# A nanobody against a clostridial YCII-related protein

An acidic side chain set among basic and hydrophobic neighbours gives this site its character. It is an aspartate on a helix of the target, a YCII-related domain-containing protein from Clostridia. All structures and binding effects described here are computed rather than measured.

Target sequence: MKCWNVLVTVHGATPPRGRATVGIGYIIKTDTAEDAKRKALDCAKLTQIQHPRKYRNATFTVEDSNVKEF

Starting nanobody (VHH): QVQLQESGGGLEQPGGSLRLSCATSGVTLDNYFVGWYRQAPGKQRELVATFLSGGNIFYADFVEGRFTISRDNAKNTVYLQMNGLRPEDTAVYYCHAQKSGPNFFNSPRYWGQGTQVTVSS

Backbone model:
Amino acid sequence: MKCWNVLVTVHGATPPRGRATVGIGYIIKTDTAEDAKRKALDCAKLTQIQHPRKYRNATFTVEDSNVKEF
Amino acid sequence: QVQLQESGGGLEQPGGSLRLSCATSGVTLDNYFVGWYRQAPGKQRELVATFLSGGNIFYADFVEGRFTISRDNAKNTVYLQMNGLRPEDTAVYYCHAQKSGPNFFNSPRYWGQGTQVTVSS
């Protein structure tokens, strides 16, 4: 098992003051970067279920450069 | 077409157990969040537990380790094992599937008919 920092980009939400985009960071324990990306996207989708007004019509992406082993 | 059919609800005493079943068709775990919601009288429907499309499981905080979600891929069935039942677990329990994808909020979602769980002293 490896540890990954994954930054999920949120589309369709208002960025915080001083930021160009909305991002959500996740720490994922898994063997591969590809699986870390998939699991982080699932976490973002779960957050949308839990907070539908905050994330109404939001979509989520992960750039490969935002998947970092630590 | 996705179809979901719940069974296994009933009447139990506090501390008792029930196992709910959701027979599914047209659902794959790689492409769907599949799990359980509940709705008590006068309350909004709330998430209990779900498989995420990547294979991880989520449990709501109120579950407190008492419930276990599982599946049998050969039978296309998702289960909720409910132990340590409390009167506040009384609700209609619904199987739910939502297709995963880039626009998740607007993706297709499906509900079963519901199965009643009643816990009384």
């Amino acid at each position: 098992m490896k540890c990954w920092n994954v930054l999920v980009t949120v589309h369709g939400a208002t960025p915080p003051r001083g930021r160009a985009t909305v991002g959500i960071g996740y720490i994922i324990k898994t063997d591969t970067a590809e699986d870390a990306k998939r699991k982080a996207l699932d976490c973002a989708k779960l957050t949308q279920i839990q907070h539908p007004r905050k994330y109404r019509n939001a979509t989520f992406t992960v750039e490969d450069s935002n998947v970092k082993e630590f | 077409q996705v179809q979901l059919q719940e069974s296994g609800g009933g009447l139990e005493q506090p501390g008792g157990s029930l196992r709910l079943s959701c027979a599914t068709s047209g659902v794959t775990l790689d492409n769907y969040f599949v799990g359980w919601y509940r709705q008590a009288p006068g309350k909004q429907r709330e998430l209990v537990a779900t498989f995420l499309s990547g294979g991880n499981i989520f449990y709501a905080d109120f579950v407190e380790g008492r419930f276990t979600i599982s599946r049998d891929n050969a039978k296309n069935t998702v289960y909720l094992q409910m132990n340590g039942l409390r009167p506040e677990d009384t609700a209609v329990y619904y199987c739910h599937a939502q297709k995963s994808g880039p626009n998740f909020f607007n993706s297709p979602r499906y509900w079963g008919q519901g199965t009643q769980v009643t816990v009384s002293s």

Numbering is sequential along each chain. The aspartate is the target's D42, and at the start the nanobody's CDR2 hydrogen-bonds to it. F33 of CDR1 lies against the same helix, while CDR3 reaches from the helix to the following loop and strand. Mutations are always in the binder, and each variant is built on the running best, initially the starting design.

## S53A + F58I + P102T

In the model, S53A + F58I + P102T renders the binder far less sticky toward the target. In CDR2, S53 hydrogen-bonds to the target's D42 and F58 rests on the target's L46, while P102 of CDR3 only grazes the strand. Losing a hydroxyl and a ring may loosen the hold on the helix, but the variant has no reliable pose to confirm it.

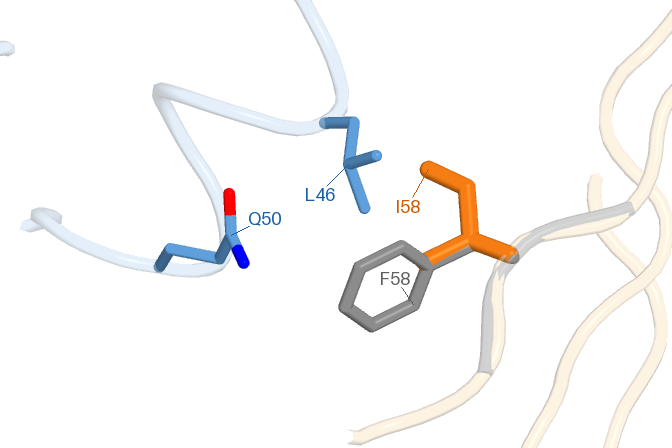
F58I, overlaid on the earlier pose near the target's L46 and Q50, with the old side chain gray, the new one orange and target residues blue. Each close-up shows one of several predicted models, with close polar atoms joined by dashes; the text counts only contacts that most of the models share.

## P102D + N103R

The P102D + N103R variant, set against the running best, is predicted to be a much weaker binder. Both CDR3 residues originally lie by the target's T59, with N103 making the closer contact. Adding charges while removing proline's constraint may unsettle the loop, and no dependable complex emerges.

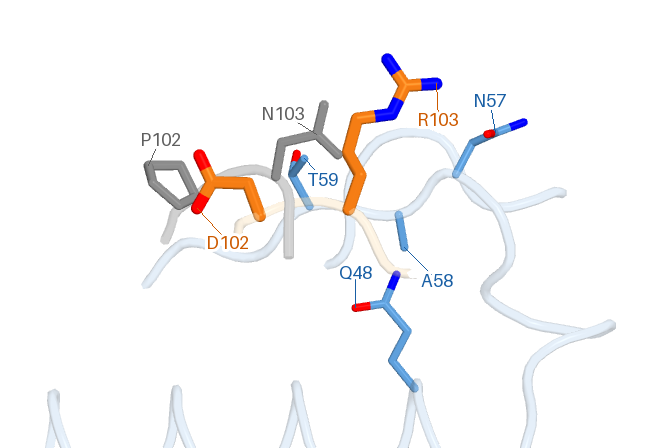
P102D and N103R near the target's Q48, N57, A58 and T59.

## S53A + N56D + F58M

Swapping in S53A + N56D + F58M is expected to leave the binder far weaker. These CDR2 positions originally meet the target's D42, K39 and L46, respectively. A new aspartate could pair with K39 but might also be repelled by D42; the pose is too uncertain to tell.

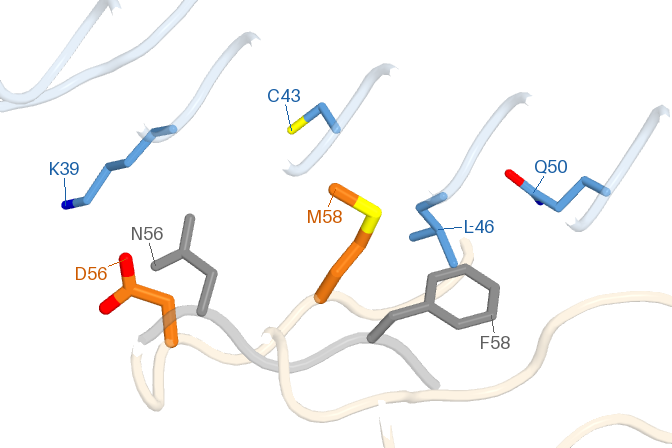
N56D and F58M near the target's K39, C43, L46 and Q50.

## F33D + N56R + F58Y

F33D + N56R + F58Y sharply lowers predicted binding, leaving no credible pose. The binder's F33 spans the target's D42, K45 and I49, so aspartate trades packing for charge. In CDR2, arginine brings a positive charge near the target's K39, and tyrosine a hydroxyl near L46. Any of these could be responsible.

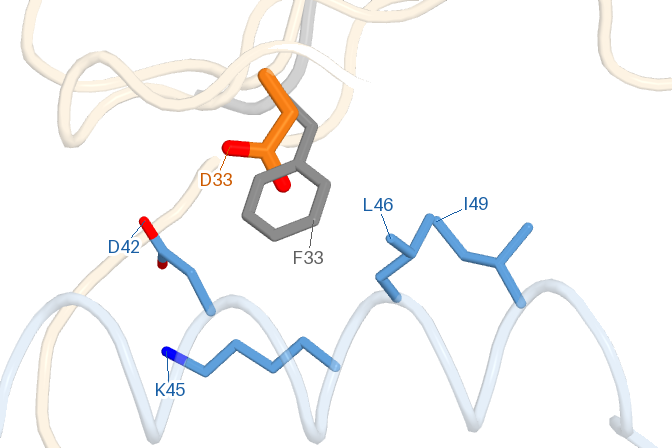
F33D, overlaid on the earlier pose near the target's D42, K45, L46 and I49.

## F33K + N56Q + F58L

Against the running best, F33K + N56Q + F58L is modelled as a much weaker binder, with no settled placement. Lysine at 33 could attract the target's D42 but repel its K45. The CDR2 mutations lengthen the amide beside the target's K39 and remove the ring on L46, so the cause is unresolved.

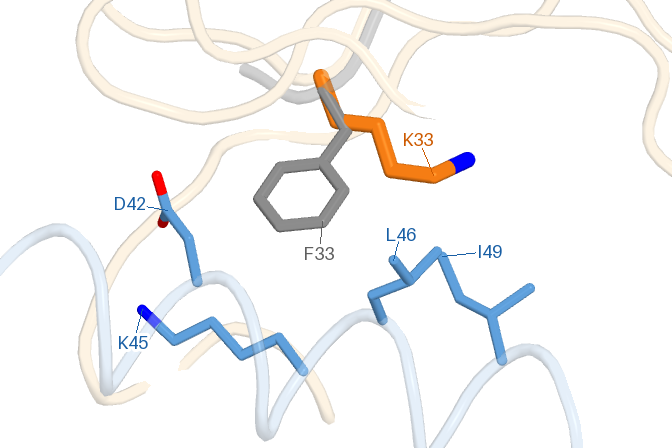
F33K, overlaid on the earlier pose near the target's D42, K45, L46 and I49.

## S53E + G54I + F105W

Introducing S53E + G54I + F105W leaves predicted affinity far lower and the pose uncertain. S53 and the G54 backbone originally hydrogen-bond to the target's D42, where a like charge and a branched side chain plausibly interfere. Tryptophan also enlarges the CDR3 ring that lies against the target's Q48, P52 and R56.

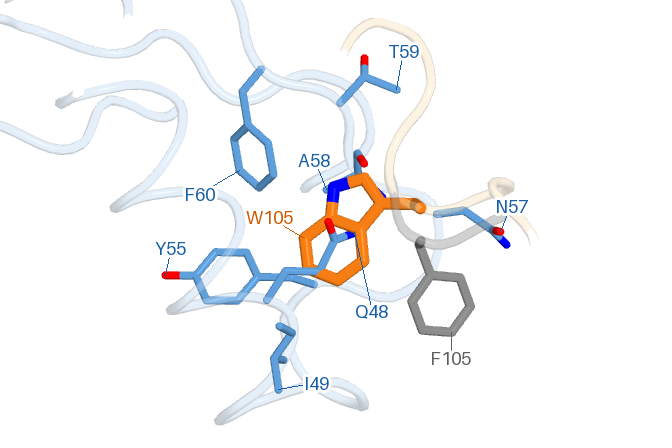
F105W, overlaid on the earlier pose near the target's Q48, I49 and Y55 and the stretch from N57 to F60.

## G54R + P102Y

G54R + P102Y makes the modelled binder much less sticky, and it fails to dock convincingly. Arginine might seem a natural partner for the target's D42, but G54 already binds it through the backbone, perhaps in a turn that needs glycine. Tyrosine adds bulk where P102 just brushes the target's T59 and F60.

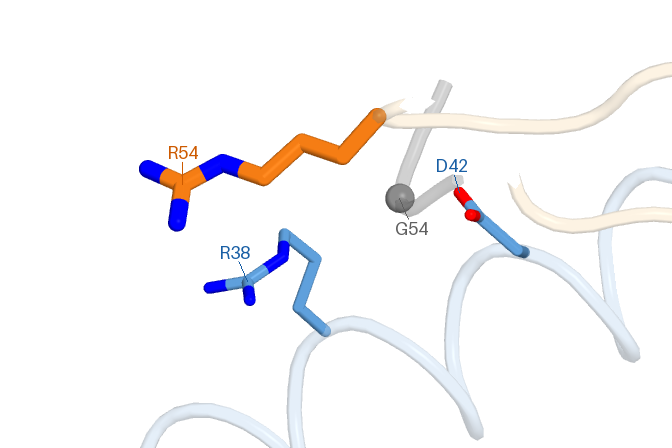
G54R near the target's R38 and D42.

## F33K + P102S

The F33K + P102S variant is computed to bind far more weakly than the running best, with no trustworthy pose. Lysine again replaces the ring beside the target's K45, this time with CDR2 intact. Charge repulsion fits both lysine variants, although serine may also make CDR3 floppier.

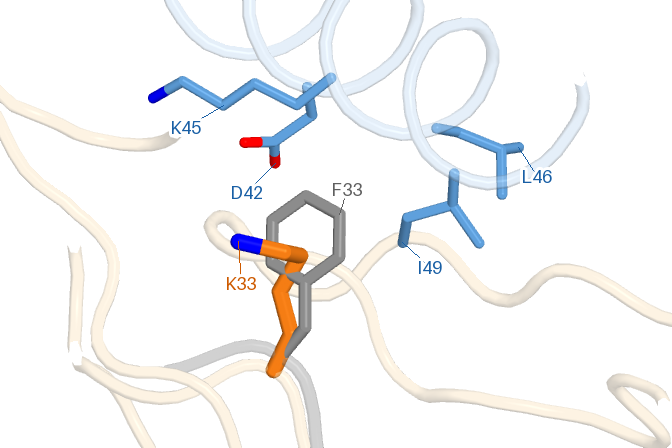
F33K, overlaid on the earlier pose near the target's D42, K45, L46 and I49.

## S53N + F104L

With S53N + F104L swapped in, the binder is expected to be much weaker. Asparagine changes the reach of the hydrogen-bonding group at the target's D42. Leucine offers less flat surface than F104 of CDR3, which covers the target's K45 and I49. Without a reliable pose, both explanations remain tentative.

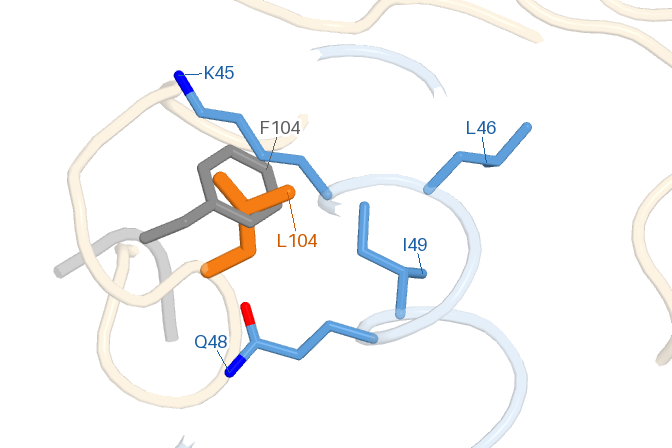
F104L near the target's K45, L46, Q48 and I49.

## F33D + S53A + P102T

In the model, F33D + S53A + P102T renders the binder stickier toward the target. D33 exchanges the ring's packing for a salt bridge with the target's K45, despite lying close to the like-charged D42. A53 gives up serine's hydrogen bonding and only skims D42, while T102 lightly touches the target's K45 and Q48.

The surroundings adjust as well. The binder's G54 and G55 backbones gain hydrogen bonds to the target's K39 and D42, respectively, and its L52 reaches L46. In CDR3, S100 loses its bond to K45 and N103 its packing on T59.

Each of these mutations has already appeared in a much weaker variant, so the benefit seems to depend on the combination. All three are carried forward in the new running best.

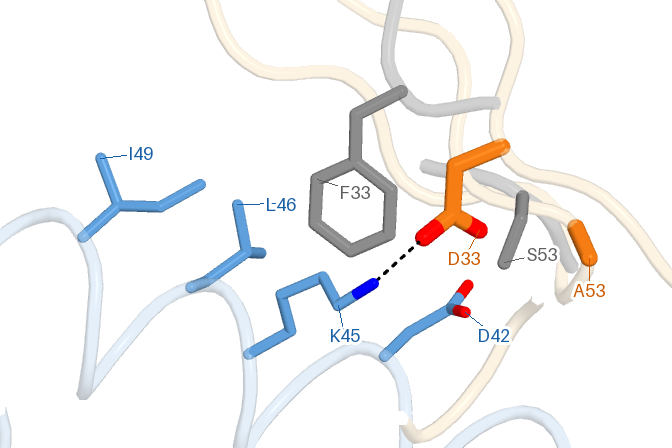
F33D and S53A near the target's D42, K45, L46 and I49.

## L52F + F58I

The L52F + F58I variant, set against the running best, is predicted to be a stronger binder. The binder's F52 keeps leucine's contacts with the target's D42 and L46 and extends to K45. Its I58 only grazes L46 and I49, which the old ring covered. In CDR3, F105 gains packing on I49 and F104 loses it on K45.

The ring at 52 may compensate for the one removed at 58, which would fit the earlier poor showing of F58I alongside leucine, though neither mutation is tested alone. Both join the running best.

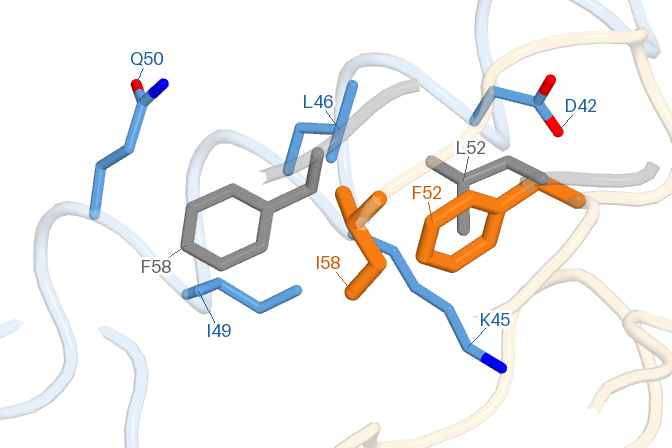
L52F and F58I near the target's D42, K45, L46, I49 and Q50.

## F52N + G54N

Swapping in F52N + G54N is expected to weaken binding greatly, and no dependable pose remains. A small amide probably cannot replace the ring across the target's D42, K45 and L46. A side chain at 54 may also disturb the backbone bonds to the target's K39 and D42.

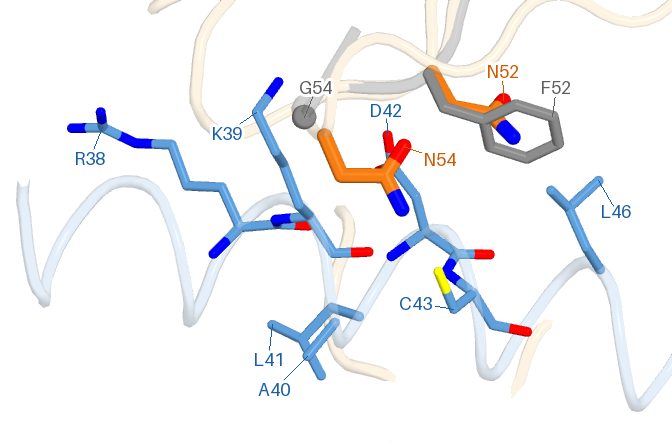
F52N and G54N, overlaid on the earlier pose near the target's helix from R38 to C43, and L46.

## G54W + N106A

G54W + N106A renders the binder far less sticky in the prediction, although a pose is retained. W54 lies against the target's R38, L41 and D42 and keeps the backbone bond to K39. A106 loses asparagine's faint contact with the target's R56 and N57.

The binder's I58, T102 and F104 gain contacts, but G55 and position 54 lose their backbone bonds to D42, F52 leaves L46, and D30 leaves R38. The added packing apparently fails to repay the disruption around CDR2.

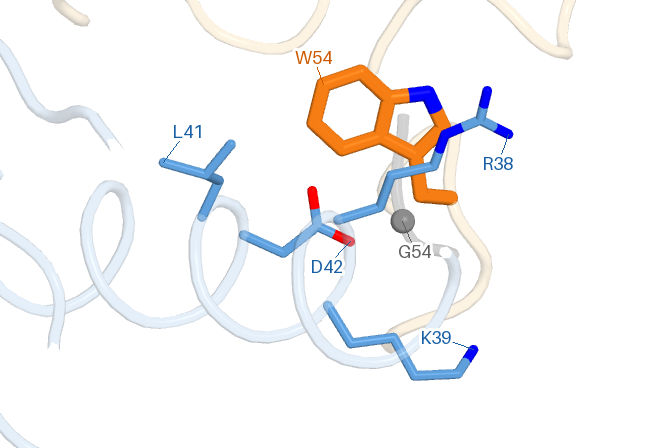
G54W near the target's R38, K39, L41 and D42.

## G54D + S100R + F105S

Compared with the running best, G54D + S100R + F105S is modelled as a far weaker binder, lacking a credible pose. Aspartate replaces the glycine beside the target's D42, and arginine replaces a serine that brushes K45, so both risk repulsion. Serine at 105 removes the ring covering the target's Q48, I49 and P52.

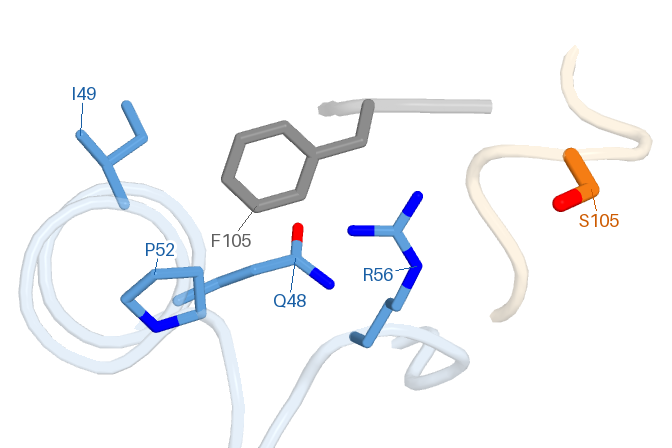
F105S, overlaid on the earlier pose near the target's Q48, I49, P52 and R56.

## F52D + Q98Y + N106Y

Introducing F52D + Q98Y + N106Y leaves expected affinity much lower and the placement unresolved. D52 puts a carboxylate where a ring met the target's D42 and L46. In CDR3, Y98 removes the amide that hydrogen-bonds to the target's K45, and Y106 adds bulk beside R56 and N57. Each could plausibly contribute.

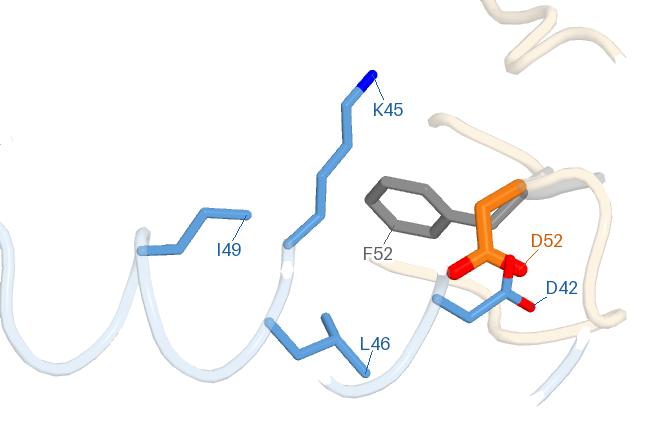
F52D, overlaid on the earlier pose near the target's D42, K45, L46 and I49.

## T102S + N103G

T102S + N103G makes the binder much less sticky by prediction, with no settled pose. T102 touches the target only lightly, whereas N103 now hydrogen-bonds to the backbone of the target's R56 and A58 and rests on A58. Glycine removes that amide and adds flexibility, making it the likelier, though unproven, cause.

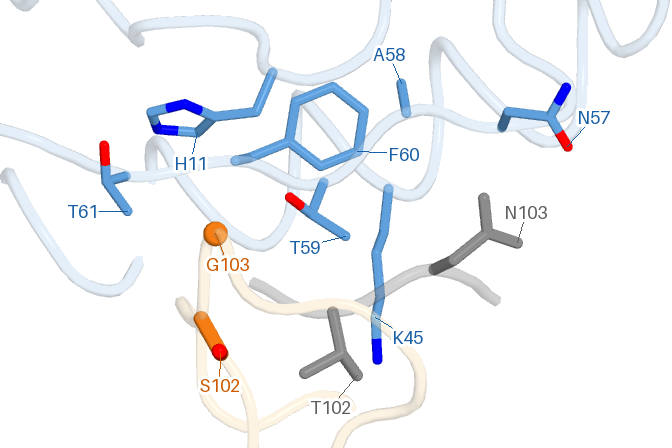
T102S and N103G, overlaid on the earlier pose near the target's H11, K45 and the stretch from N57 to T61.

## F52M + F105L

The F52M + F105L variant is computed to be far weaker than the running best, and does not dock reliably. Both replacements are hydrophobic, but they remove the rings lying on the target's D42, K45 and L46 and on its Q48, I49 and P52. Shape therefore seems to matter at one or both positions.

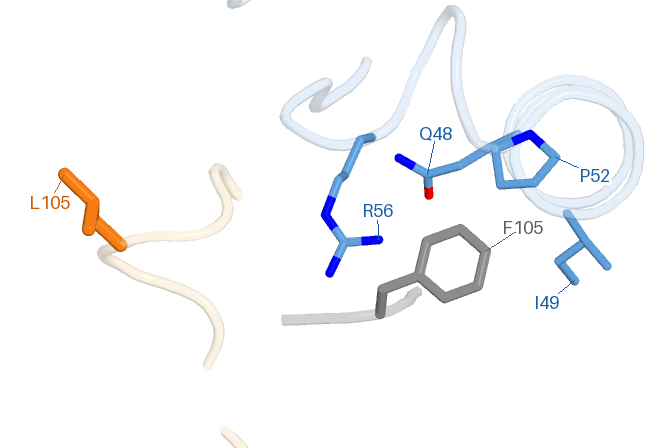
F105L, overlaid on the earlier pose near the target's Q48, I49, P52 and R56.

## D30S + F52W + G55D

Swapping in D30S + F52W + G55D is predicted to leave the binder much weaker, with an uncertain pose. Serine removes the CDR1 acid resting against the target's R38, and tryptophan may be too large for phenylalanine's place on the helix. D55 adds a like charge where the glycine backbone bonds to the target's D42.

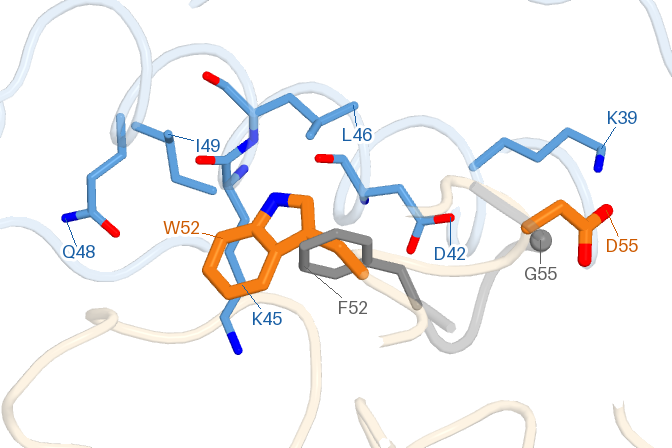
F52W and G55D, overlaid on the earlier pose near the target's K39, D42, K45, L46, Q48 and I49.

## The resulting design

The best design overall carries F33D + L52F + S53A + F58I + P102T. It is predicted to bind far better than the start, with a confidently modelled interface.

Final sequence: QVQLQESGGGLEQPGGSLRLSCATSGVTLDNYDVGWYRQAPGKQRELVATFFAGGNIIYADFVEGRFTISRDNAKNTVYLQMNGLRPEDTAVYYCHAQKSGTNFFNSPRYWGQGTQVTVSS

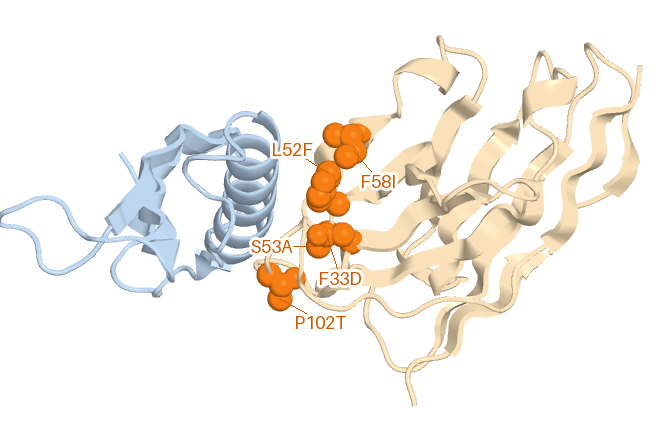
The final complex, with the target pale blue, the binder pale orange and side chains that differ from the start as orange spheres.

## What the target wants

At the target's D42, the predictions favor backbone hydrogen bonds from the binder's G54, G55 and N56, with small alanine at 53. For the target's K45, they favor a salt bridge from D33, supported by the binder's Q98 and the backbone of K99. The binder's D30 lies against R38.

Phenylalanine suits the packing positions: the binder's F52 on the target's D42, K45 and L46, F104 on I49, and F105 on Q48, I49 and P52. Beyond the helix, the binder's N103 amide bonds to the backbone of the target's R56 and A58, and G101 pairs backbone to backbone with F60.

The predictions discourage side chains at binder positions 54 and 55, lysine at 33, and replacing those phenylalanines or N103. Since every variant combines mutations, these preferences are inferences, and the same substitution can fare very differently with different neighbours.